# Mutating a minibinder against a mannose transporter subunit

Target, PTS mannose transporter subunit IIAB from Lactobacillus (possibly one domain of it): MAIKIVVATHGNFGKEIINSASMLVGDISKITSLSLMPGMSFEDFVNEARDSLNKNKDEQILCFVDLFGGTPSNTMTALTKEFQMNVITGLNLPMLIDAYLKIQSGETNLAKLTAEEHKTGQDSVVITNEKLEENNKNV

Starting 94-residue minibinder: GRRDEAEARARELREKIREAKNPGDIFLYLIELADVLANSGEEFYEEALDLLDEILDSDVVWTEESRSAIRYMRREAEEELEEFRRRRRRRRRR

Predicted starting complex, target first:
Amino acid sequence: MAIKIVVATHGNFGKEIINSASMLVGDISKITSLSLMPGMSFEDFVNEARDSLNKNKDEQILCFVDLFGGTPSNTMTALTKEFQMNVITGLNLPMLIDAYLKIQSGETNLAKLTAEEHKTGQDSVVITNEKLEENNKNV
Amino acid sequence: GRRDEAEARARELREKIREAKNPGDIFLYLIELADVLANSGEEFYEEALDLLDEILDSDVVWTEESRSAIRYMRREAEEELEEFRRRRRRRRRR
Repeated sequence: MAIKIVVATHGNFGKEIINSASMLVGDISKITSLSLMPGMSFEDFVNEARDSLNKNKDEQILCFVDLFGGTPSNTMTALTKEFQMNVITGLNLPMLIDAYLKIQSGETNLAKLTAEEHKTGQDSVVITNEKLEENNKNV
Repeated sequence: GRRDEAEARARELREKIREAKNPGDIFLYLIELADVLANSGEEFYEEALDLLDEILDSDVVWTEESRSAIRYMRREAEEELEEFRRRRRRRRRR
């Protein structure tokens, strides 16, 4: 059973991070992004999200959201009761790219992919100044 | 039994909700509580509504965004309670 990526964010962050990822791995603009725009209620966003996810009802979904506790996070988490979906917060470019490449390489185990991207997202955040200091000390 | 285990977990979740300082954590606990109560009787839905009202009235600093999510959950729980009551009324008429 295939895995599809969905991105849900405040504003156009999701659309733009997909555009940025496309610079690195080829055009992935067809990845679904759901944007909470100014003036949308929680209910408005839930309805939009449910309608969009119904297009993938028979597929597994790995969903990335921006902010833990925000409307995209809460909406998509609630929808895990209705869809075969896992949700990861703190969307960044490395987790999106890594997930896409693994799916393109044939990954179909949603739980495994979810755990891997949870780790990739965290491990990709470094303080480069500290890396430089560590290298100098290890000489 | 199964009902006793659900009631114990619901009490645990209510305690976690009251102690939580992060709206995200509160929402996650509420989702789990709804799941625990899914096969429960009318009184558990009433307790859920009371808890959601307590959360909406609480001292926890909430954005309007977060409050909108809790209001939605309350509306969903209220609809489930009304459906339960309609089914009970139909059974009594037979």

The target site comprises Phe42, Glu43, Val46, Thr71, Pro72, Asn74, Thr77, Ala78 and Lys81 in helices, His10 and Leu36 in strands, and a loop of Phe68, Gly69 and Gly70. All structures and binding effects here are computed, not measured, and may be mistaken. Mutations are always in the binder, and each round is compared with the best design so far.

## Round 1: Leu28Val/Trp62Asp/Tyr72Trp

Q: The starting design has no reliable placement, so its contacts are unknown. What follows from shortening Leu28 in helix 2, charging loop position 62 and enlarging Tyr72 in helix 4?

A: Predicted affinity rises, and all three mutations are kept. Trp72 rests against target Phe42, Glu43, Val46 and Ala78, Val28 grazes target Thr77, and Asp62 makes no lasting contact. The broad indole plausibly suits this mostly hydrophobic patch, though its contribution is not isolated.

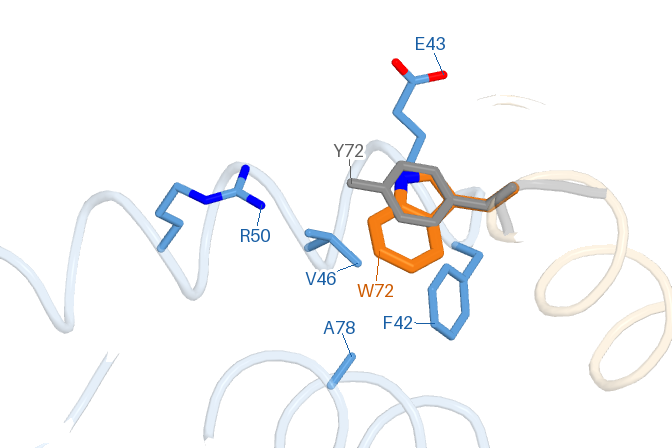
Tyr72Trp beside target Phe42, Glu43, Val46 and Ala78, with the old side chain gray, the new one orange and target residues blue. In every panel, a dashed line is a polar contact in that particular model; some don't hold up in repeat predictions, and the text doesn't count them.

## Round 2: Asp25Leu/Phe27Gln/Ala69Phe

Q: In helix 2, Asp25 contacts target Phe68, and Phe27 meets target Asn74 and Ala78. Ala69 in helix 4 touches target Phe42. What if they become leucine, glutamine and phenylalanine?

A: The set is predicted to weaken binding greatly and is dropped. No dependable pose remains. Losing the ring at 27 or crowding position 69 could be responsible.

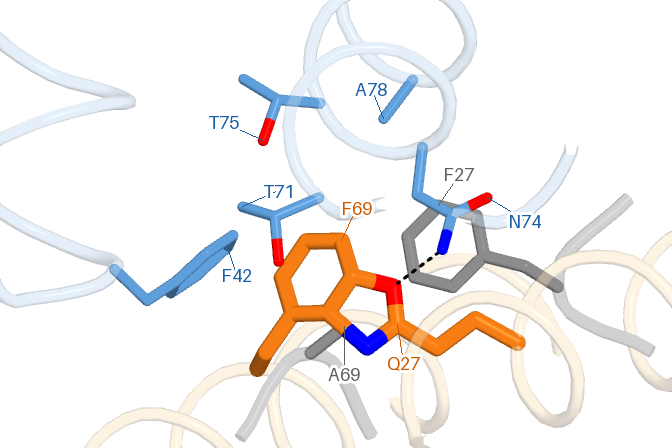
Ala69Phe and Phe27Gln near target Phe42, Asn74 and Ala78.

## Round 3: Asn22Asp/Val28His/Ile31Val

Q: Loop residue Asn22 contacts target Phe68, Val28 grazes target Thr77, and Ile31 in helix 2 meets target Thr77, Ala78 and Lys81. How do an acid, a polar ring and a shorter branch fare?

A: Predicted affinity falls sharply, and the variant is discarded. Its placement is uncertain, so contacts cannot show which mutation is responsible.

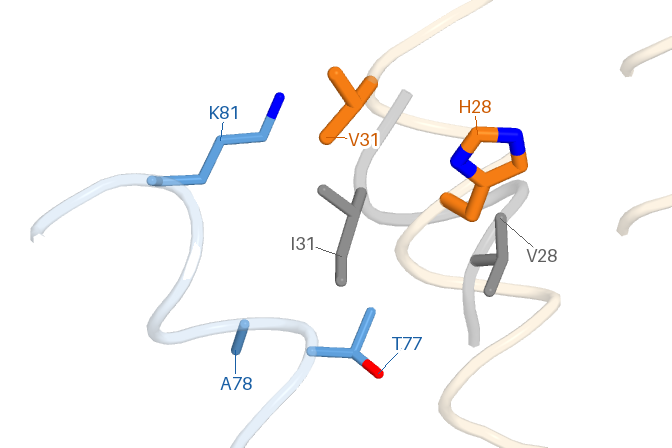
Val28His and Ile31Val, overlaid on the earlier pose, near target Thr77, Ala78 and Lys81.

## Round 4: Pro23Leu

Q: Pro23 in helix 2 just brushes target Gly69. What does leucine do here?

A: It is predicted to improve binding and is carried forward. Leu23 brushes target Gly69 and Asn74, while binder Asn22 loses its packing on target Phe68, as does binder Glu65 on target Gly70. These contacts do not explain the gain.

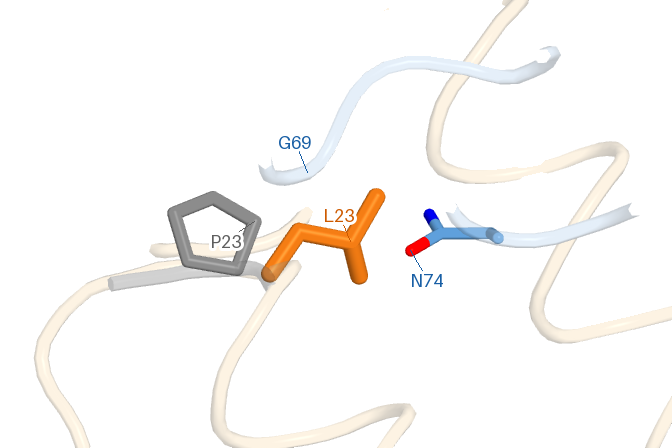
Pro23Leu near target Gly69 and Asn74.

## Round 5: Phe27Val

Q: Phe27 now lies against target Phe42 and Asn74. What happens with a smaller hydrophobic residue?

A: The result is a large predicted loss, so Phe27 stays. Val27 contacts target Asn74 and Thr77 but misses Phe42, and binder Ile31 and Trp72 both lose their packing on target Ala78. The ring probably supplies reach and helps seat its neighbors.

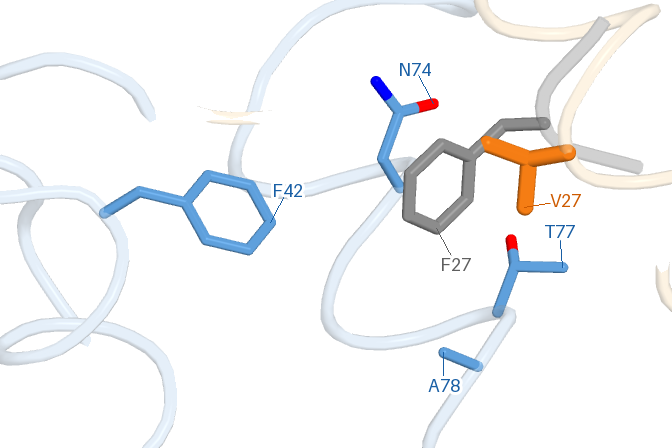
Phe27Val among target Phe42, Asn74, Thr77 and Ala78.

## Round 6: Phe27Asn

Q: How does a polar amide compare with the ring that touches target Phe42 and Asn74?

A: This variant is predicted to bind far more weakly and is rejected. It has no credible pose. Like valine, asparagine presumably lacks the broad surface needed against target Phe42.

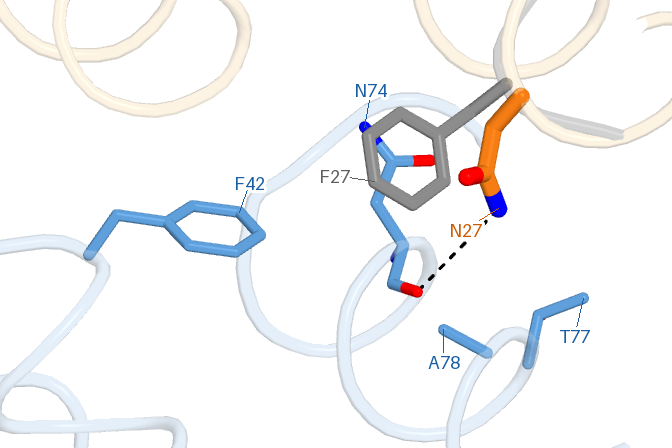
Phe27Asn among target Phe42, Asn74, Thr77 and Ala78.

## Round 7: Asn22His

Q: Asn22 now only skims target Phe68. What changes with histidine in this loop?

A: Histidine is predicted to strengthen binding and is kept. His22 packs against target Phe68, probably because its flat ring offers more surface to an aromatic partner than the amide does.

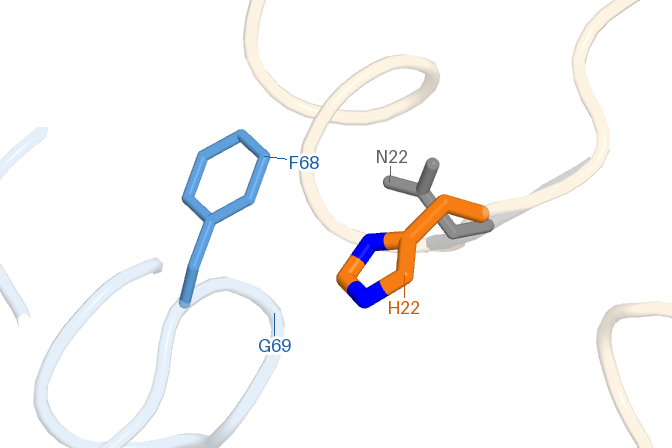
Asn22His near target Phe68 and Gly69.

## Round 8: Asp25Glu/Ala69Glu/Arg75Lys

Q: Asp25 contacts target Phe68, Ala69 touches target Phe42, and Arg75 in helix 4 forms a salt bridge with target Glu43. What comes of two glutamates and a lysine?

A: Together they are predicted to impair binding severely, and are dropped. The model cannot place the binder reliably. A charge beside target Phe42 may be costly, and lysine may bridge less well than arginine.

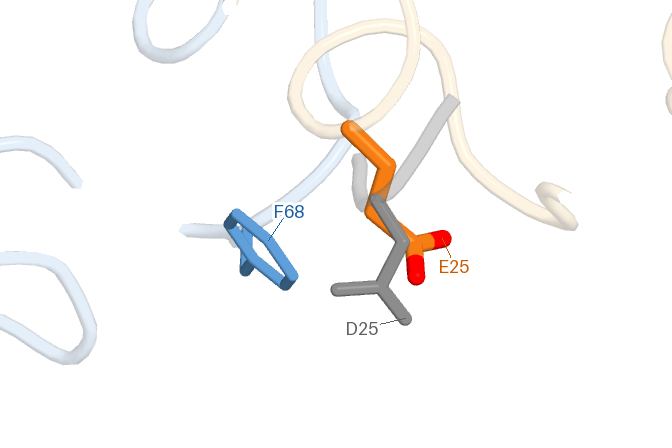
Asp25Glu, overlaid on the earlier pose, beside target Phe68.

## Round 9: Leu23Ser/Phe27Ile/Trp72Leu/Arg75Tyr

Q: Leu23 brushes target Gly69 and Asn74, and Phe27 meets target Phe42 and Asn74. Trp72 covers target Phe42, Glu43, Val46 and Ala78, while Arg75 pairs with target Glu43. What if all four are replaced?

A: Predicted affinity falls steeply, and nothing is kept. No convincing pose emerges. Two aromatic contacts and a salt bridge are removed at once, and any of these losses could matter.

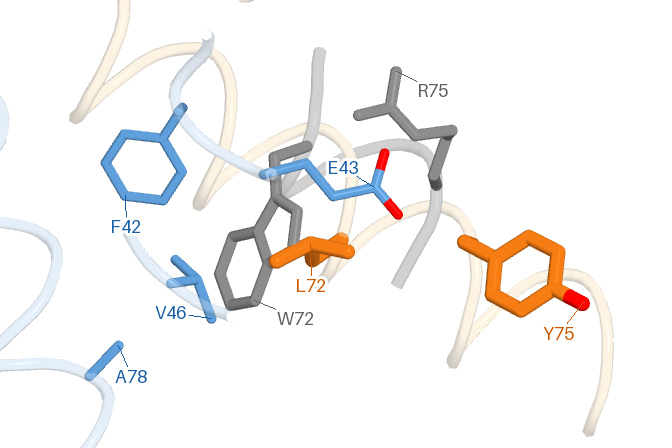
Trp72Leu and Arg75Tyr, overlaid on the earlier pose, near target Phe42, Glu43, Val46 and Ala78.

## Round 10: His22Val/Ser68Trp/Ala69Leu

Q: His22 rests on target Phe68. In helix 4, Ser68 hydrogen-bonds to the backbone of target Phe42, a residue that Ala69 also touches. How do three hydrophobic replacements fare?

A: They bring a large predicted loss and are discarded. The binder's position becomes uncertain. Added bulk at 68 and 69 may push helix 4 away, and the ring at 22 is gone too.

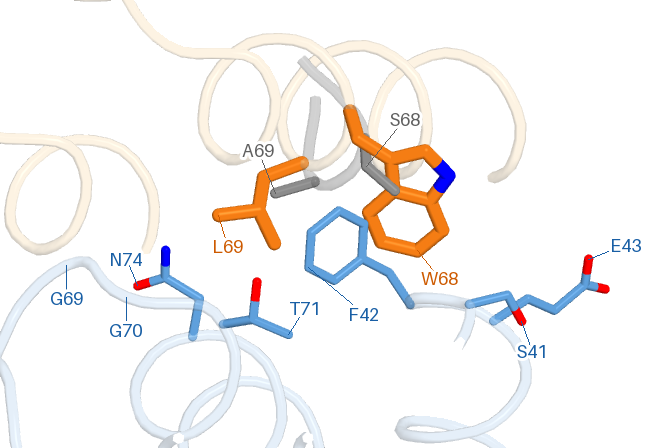
Ser68Trp and Ala69Leu near target Phe42, Glu43, Gly70 and Thr71.

## Round 11: Leu23Pro/Asp25Glu/Ile31Val/Ser68Gly

Q: Leu23 brushes target Gly69 and Asn74, Asp25 contacts target Phe68, Ile31 meets target Thr77, Ala78 and Lys81, and Ser68 bonds to the backbone of target Phe42. What follows from restoring proline, lengthening the acid and trimming the other two?

A: The variant is predicted to bind more tightly, and all four mutations are kept. Pro23 has no stable contact, Glu25 stays on target Phe68, Val31 retains target Ala78 and Lys81, and Gly68 grazes target Phe42.

Binder Phe27, Asp35 and Glu65 gain packing on target Ala78, Lys81 and His10, respectively. Smaller side chains may let the helices settle closer, though no mutation earns individual credit. Asp25Glu and Ile31Val each appeared in a losing set earlier, so a combination says little about each member.

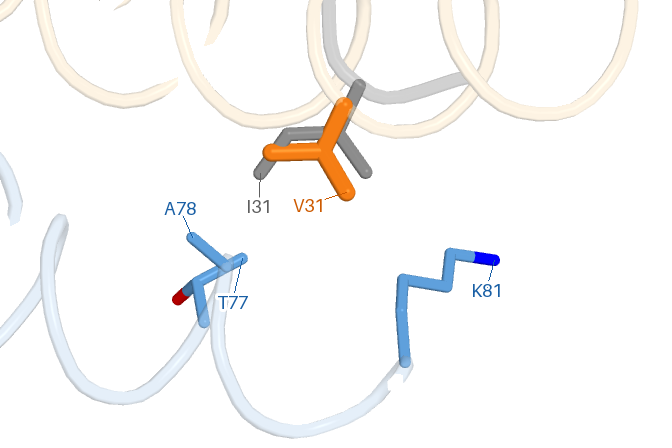
Ile31Val near target Thr77, Ala78 and Lys81.

## Round 12: Asp59Pro/Ala77Val

Q: Neither binder Asp59, in a loop, nor Ala77, in helix 4, consistently touches the target. What do proline and valine do there?

A: The pair gives a predicted gain and is carried forward. Neither new residue makes lasting target contact, so the interface offers no explanation. A stiffer loop or better internal packing is possible.

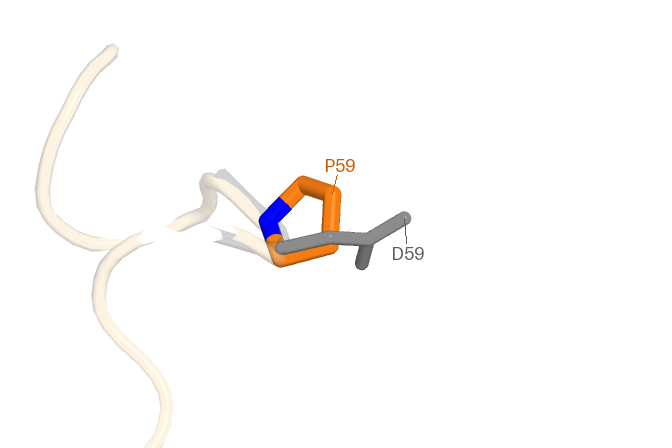
Asp59Pro, with no target residue close enough to be drawn.

## Round 13: Gly24Ile

Q: Gly24 in helix 2 lightly touches target Phe68, Gly69 and Asn74. What does adding a branched side chain do?

A: Isoleucine is predicted to weaken binding drastically, so glycine stays. There is no trustworthy pose. The helix probably passes too close to the target here to leave room for a side chain.

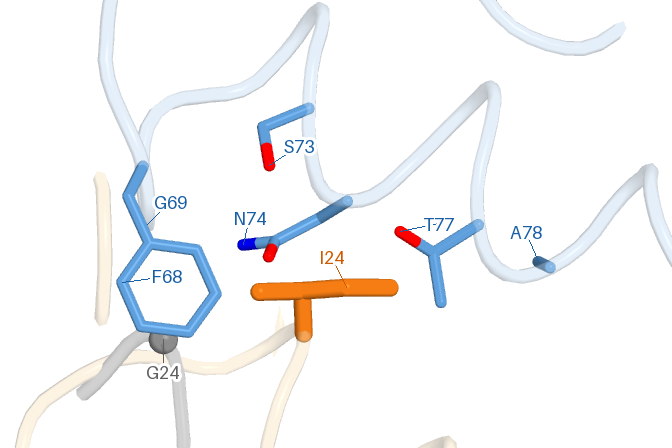
Gly24Ile, overlaid on the earlier pose, near target Phe68, Gly69 and Asn74.

## Round 14: Gly24Ser/Val28Ile/Trp72Phe

Q: Gly24 skims target Phe68, Gly69 and Asn74, Val28 now rests on target Phe68, and Trp72 spans target Phe42, Glu43, Val46 and Ala78. How do three conservative swaps fare?

A: Predicted affinity falls a long way, and the set is dropped. Placement is again unreliable. Even serine may crowd position 24, or phenylalanine may cover too little of the indole's patch.

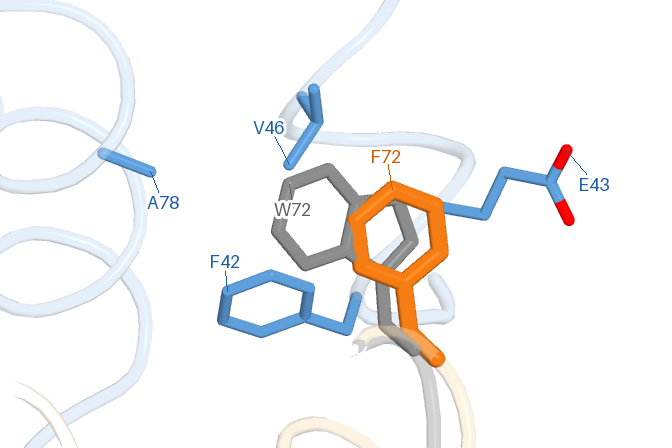
Trp72Phe, overlaid on the earlier pose, near target Phe42, Glu43, Val46 and Ala78.

## Round 15: Gly24Trp/Glu25Val/Glu65Phe/Ala69Met

Q: Gly24 and Glu25 adjoin target Phe68, and Ala69 touches target Phe42. Glu65 in helix 4 hydrogen-bonds to target His10 and Thr71, including the latter's backbone, and packs against both and target Gly70. What if all four become larger or more hydrophobic?

A: The combination is predicted to impair binding heavily and is rejected. No pose is well supported. Crowding at 24 and 69 is plausible, and phenylalanine cannot reproduce the glutamate's hydrogen bonds.

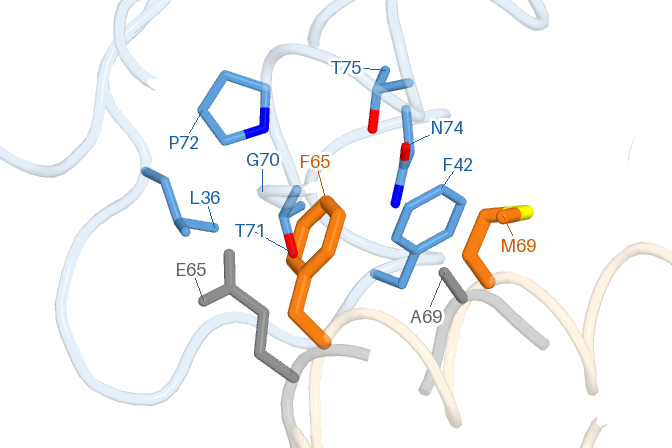
Glu65Phe and Ala69Met, overlaid on the earlier pose, near target Phe42, Gly70 and Thr71.

## Round 16: Glu25Ser/Ala69Arg/Trp72Leu/Arg75Lys

Q: Glu25 contacts target Phe68, Ala69 and Trp72 share target Phe42, and Arg75 bridges to target Glu43. What results from enlarging position 69 and shrinking the others?

A: The variant is predicted to bind much more weakly and is discarded. Its docking is unresolved. Arginine may not fit at 69, and leucine offers less surface than tryptophan, but the effects cannot be separated.

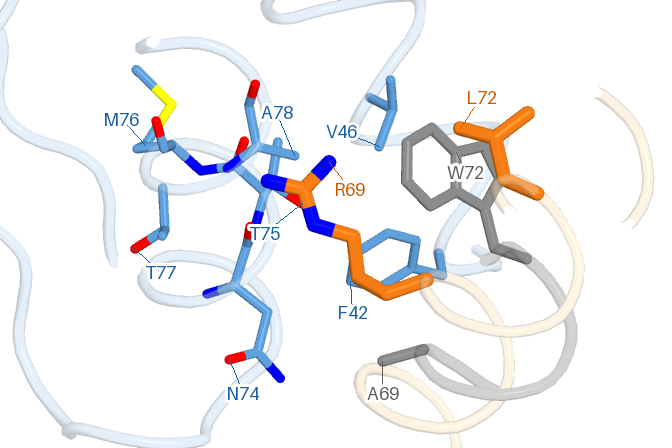
Trp72Leu and Ala69Arg, overlaid on the earlier pose, near target Phe42, Val46 and Ala78.

## Round 17: His22Gln/Glu65Val

Q: His22 lies against target Phe68, and Glu65 hydrogen-bonds to target His10 and Thr71. How do glutamine and valine compare?

A: They produce a large predicted loss and are not kept. The binder has no settled position. Either the missing ring or the missing hydrogen bonds could account for this.

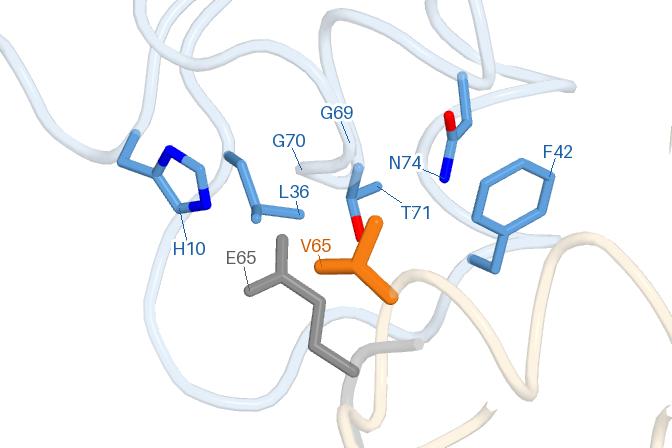
Glu65Val, overlaid on the earlier pose, near target His10, Gly70 and Thr71.

## The resulting design

The best design overall comes from round 12: GRRDEAEARARELREKIREAKHPGEIFVYLVELADVLANSGEEFYEEALDLLDEILDSPVVDTEESRGAIRWMRREVEEELEEFRRRRRRRRRR

It is predicted to bind far more tightly than the start, with a confidently modelled interface.

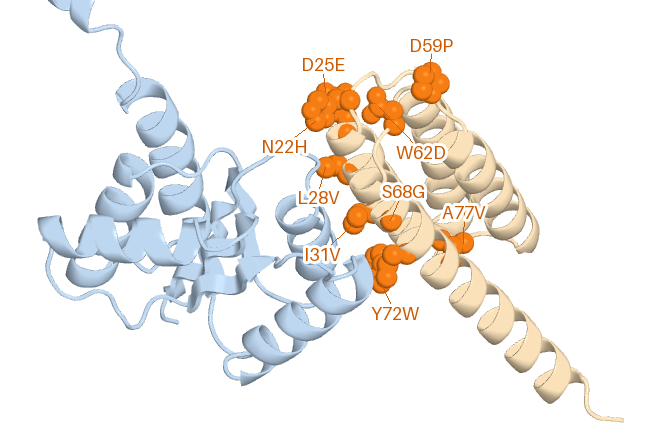
The final complex, with the target pale blue, the binder pale orange and side chains that differ from the start as orange spheres.

## What this target wants

The predictions favor aromatic side chains on binder helices 2 and 4: Phe27 against target Phe42, Asn74 and Ala78, and Trp72 across target Phe42, Glu43, Val46 and Ala78. Target Phe68 takes the ring of binder His22, supported by Glu25 and Val28, while binder Val31 meets target Ala78 and Lys81.

The favored polar contacts are hydrogen bonds from binder Glu65 to target His10 and Thr71, and salt bridges from binder Arg75 to target Glu43 and binder Asp35 to target Lys81.

The predictions favor keeping binder positions 24, 68 and 69 small, and argue against bulk at 24 or removing the ring at 27. Single mutations support those two warnings and the histidine at 22. Enlarging 68 or 69, or replacing Glu65, Trp72 or Arg75, also looks best avoided, though that evidence comes only from combinations.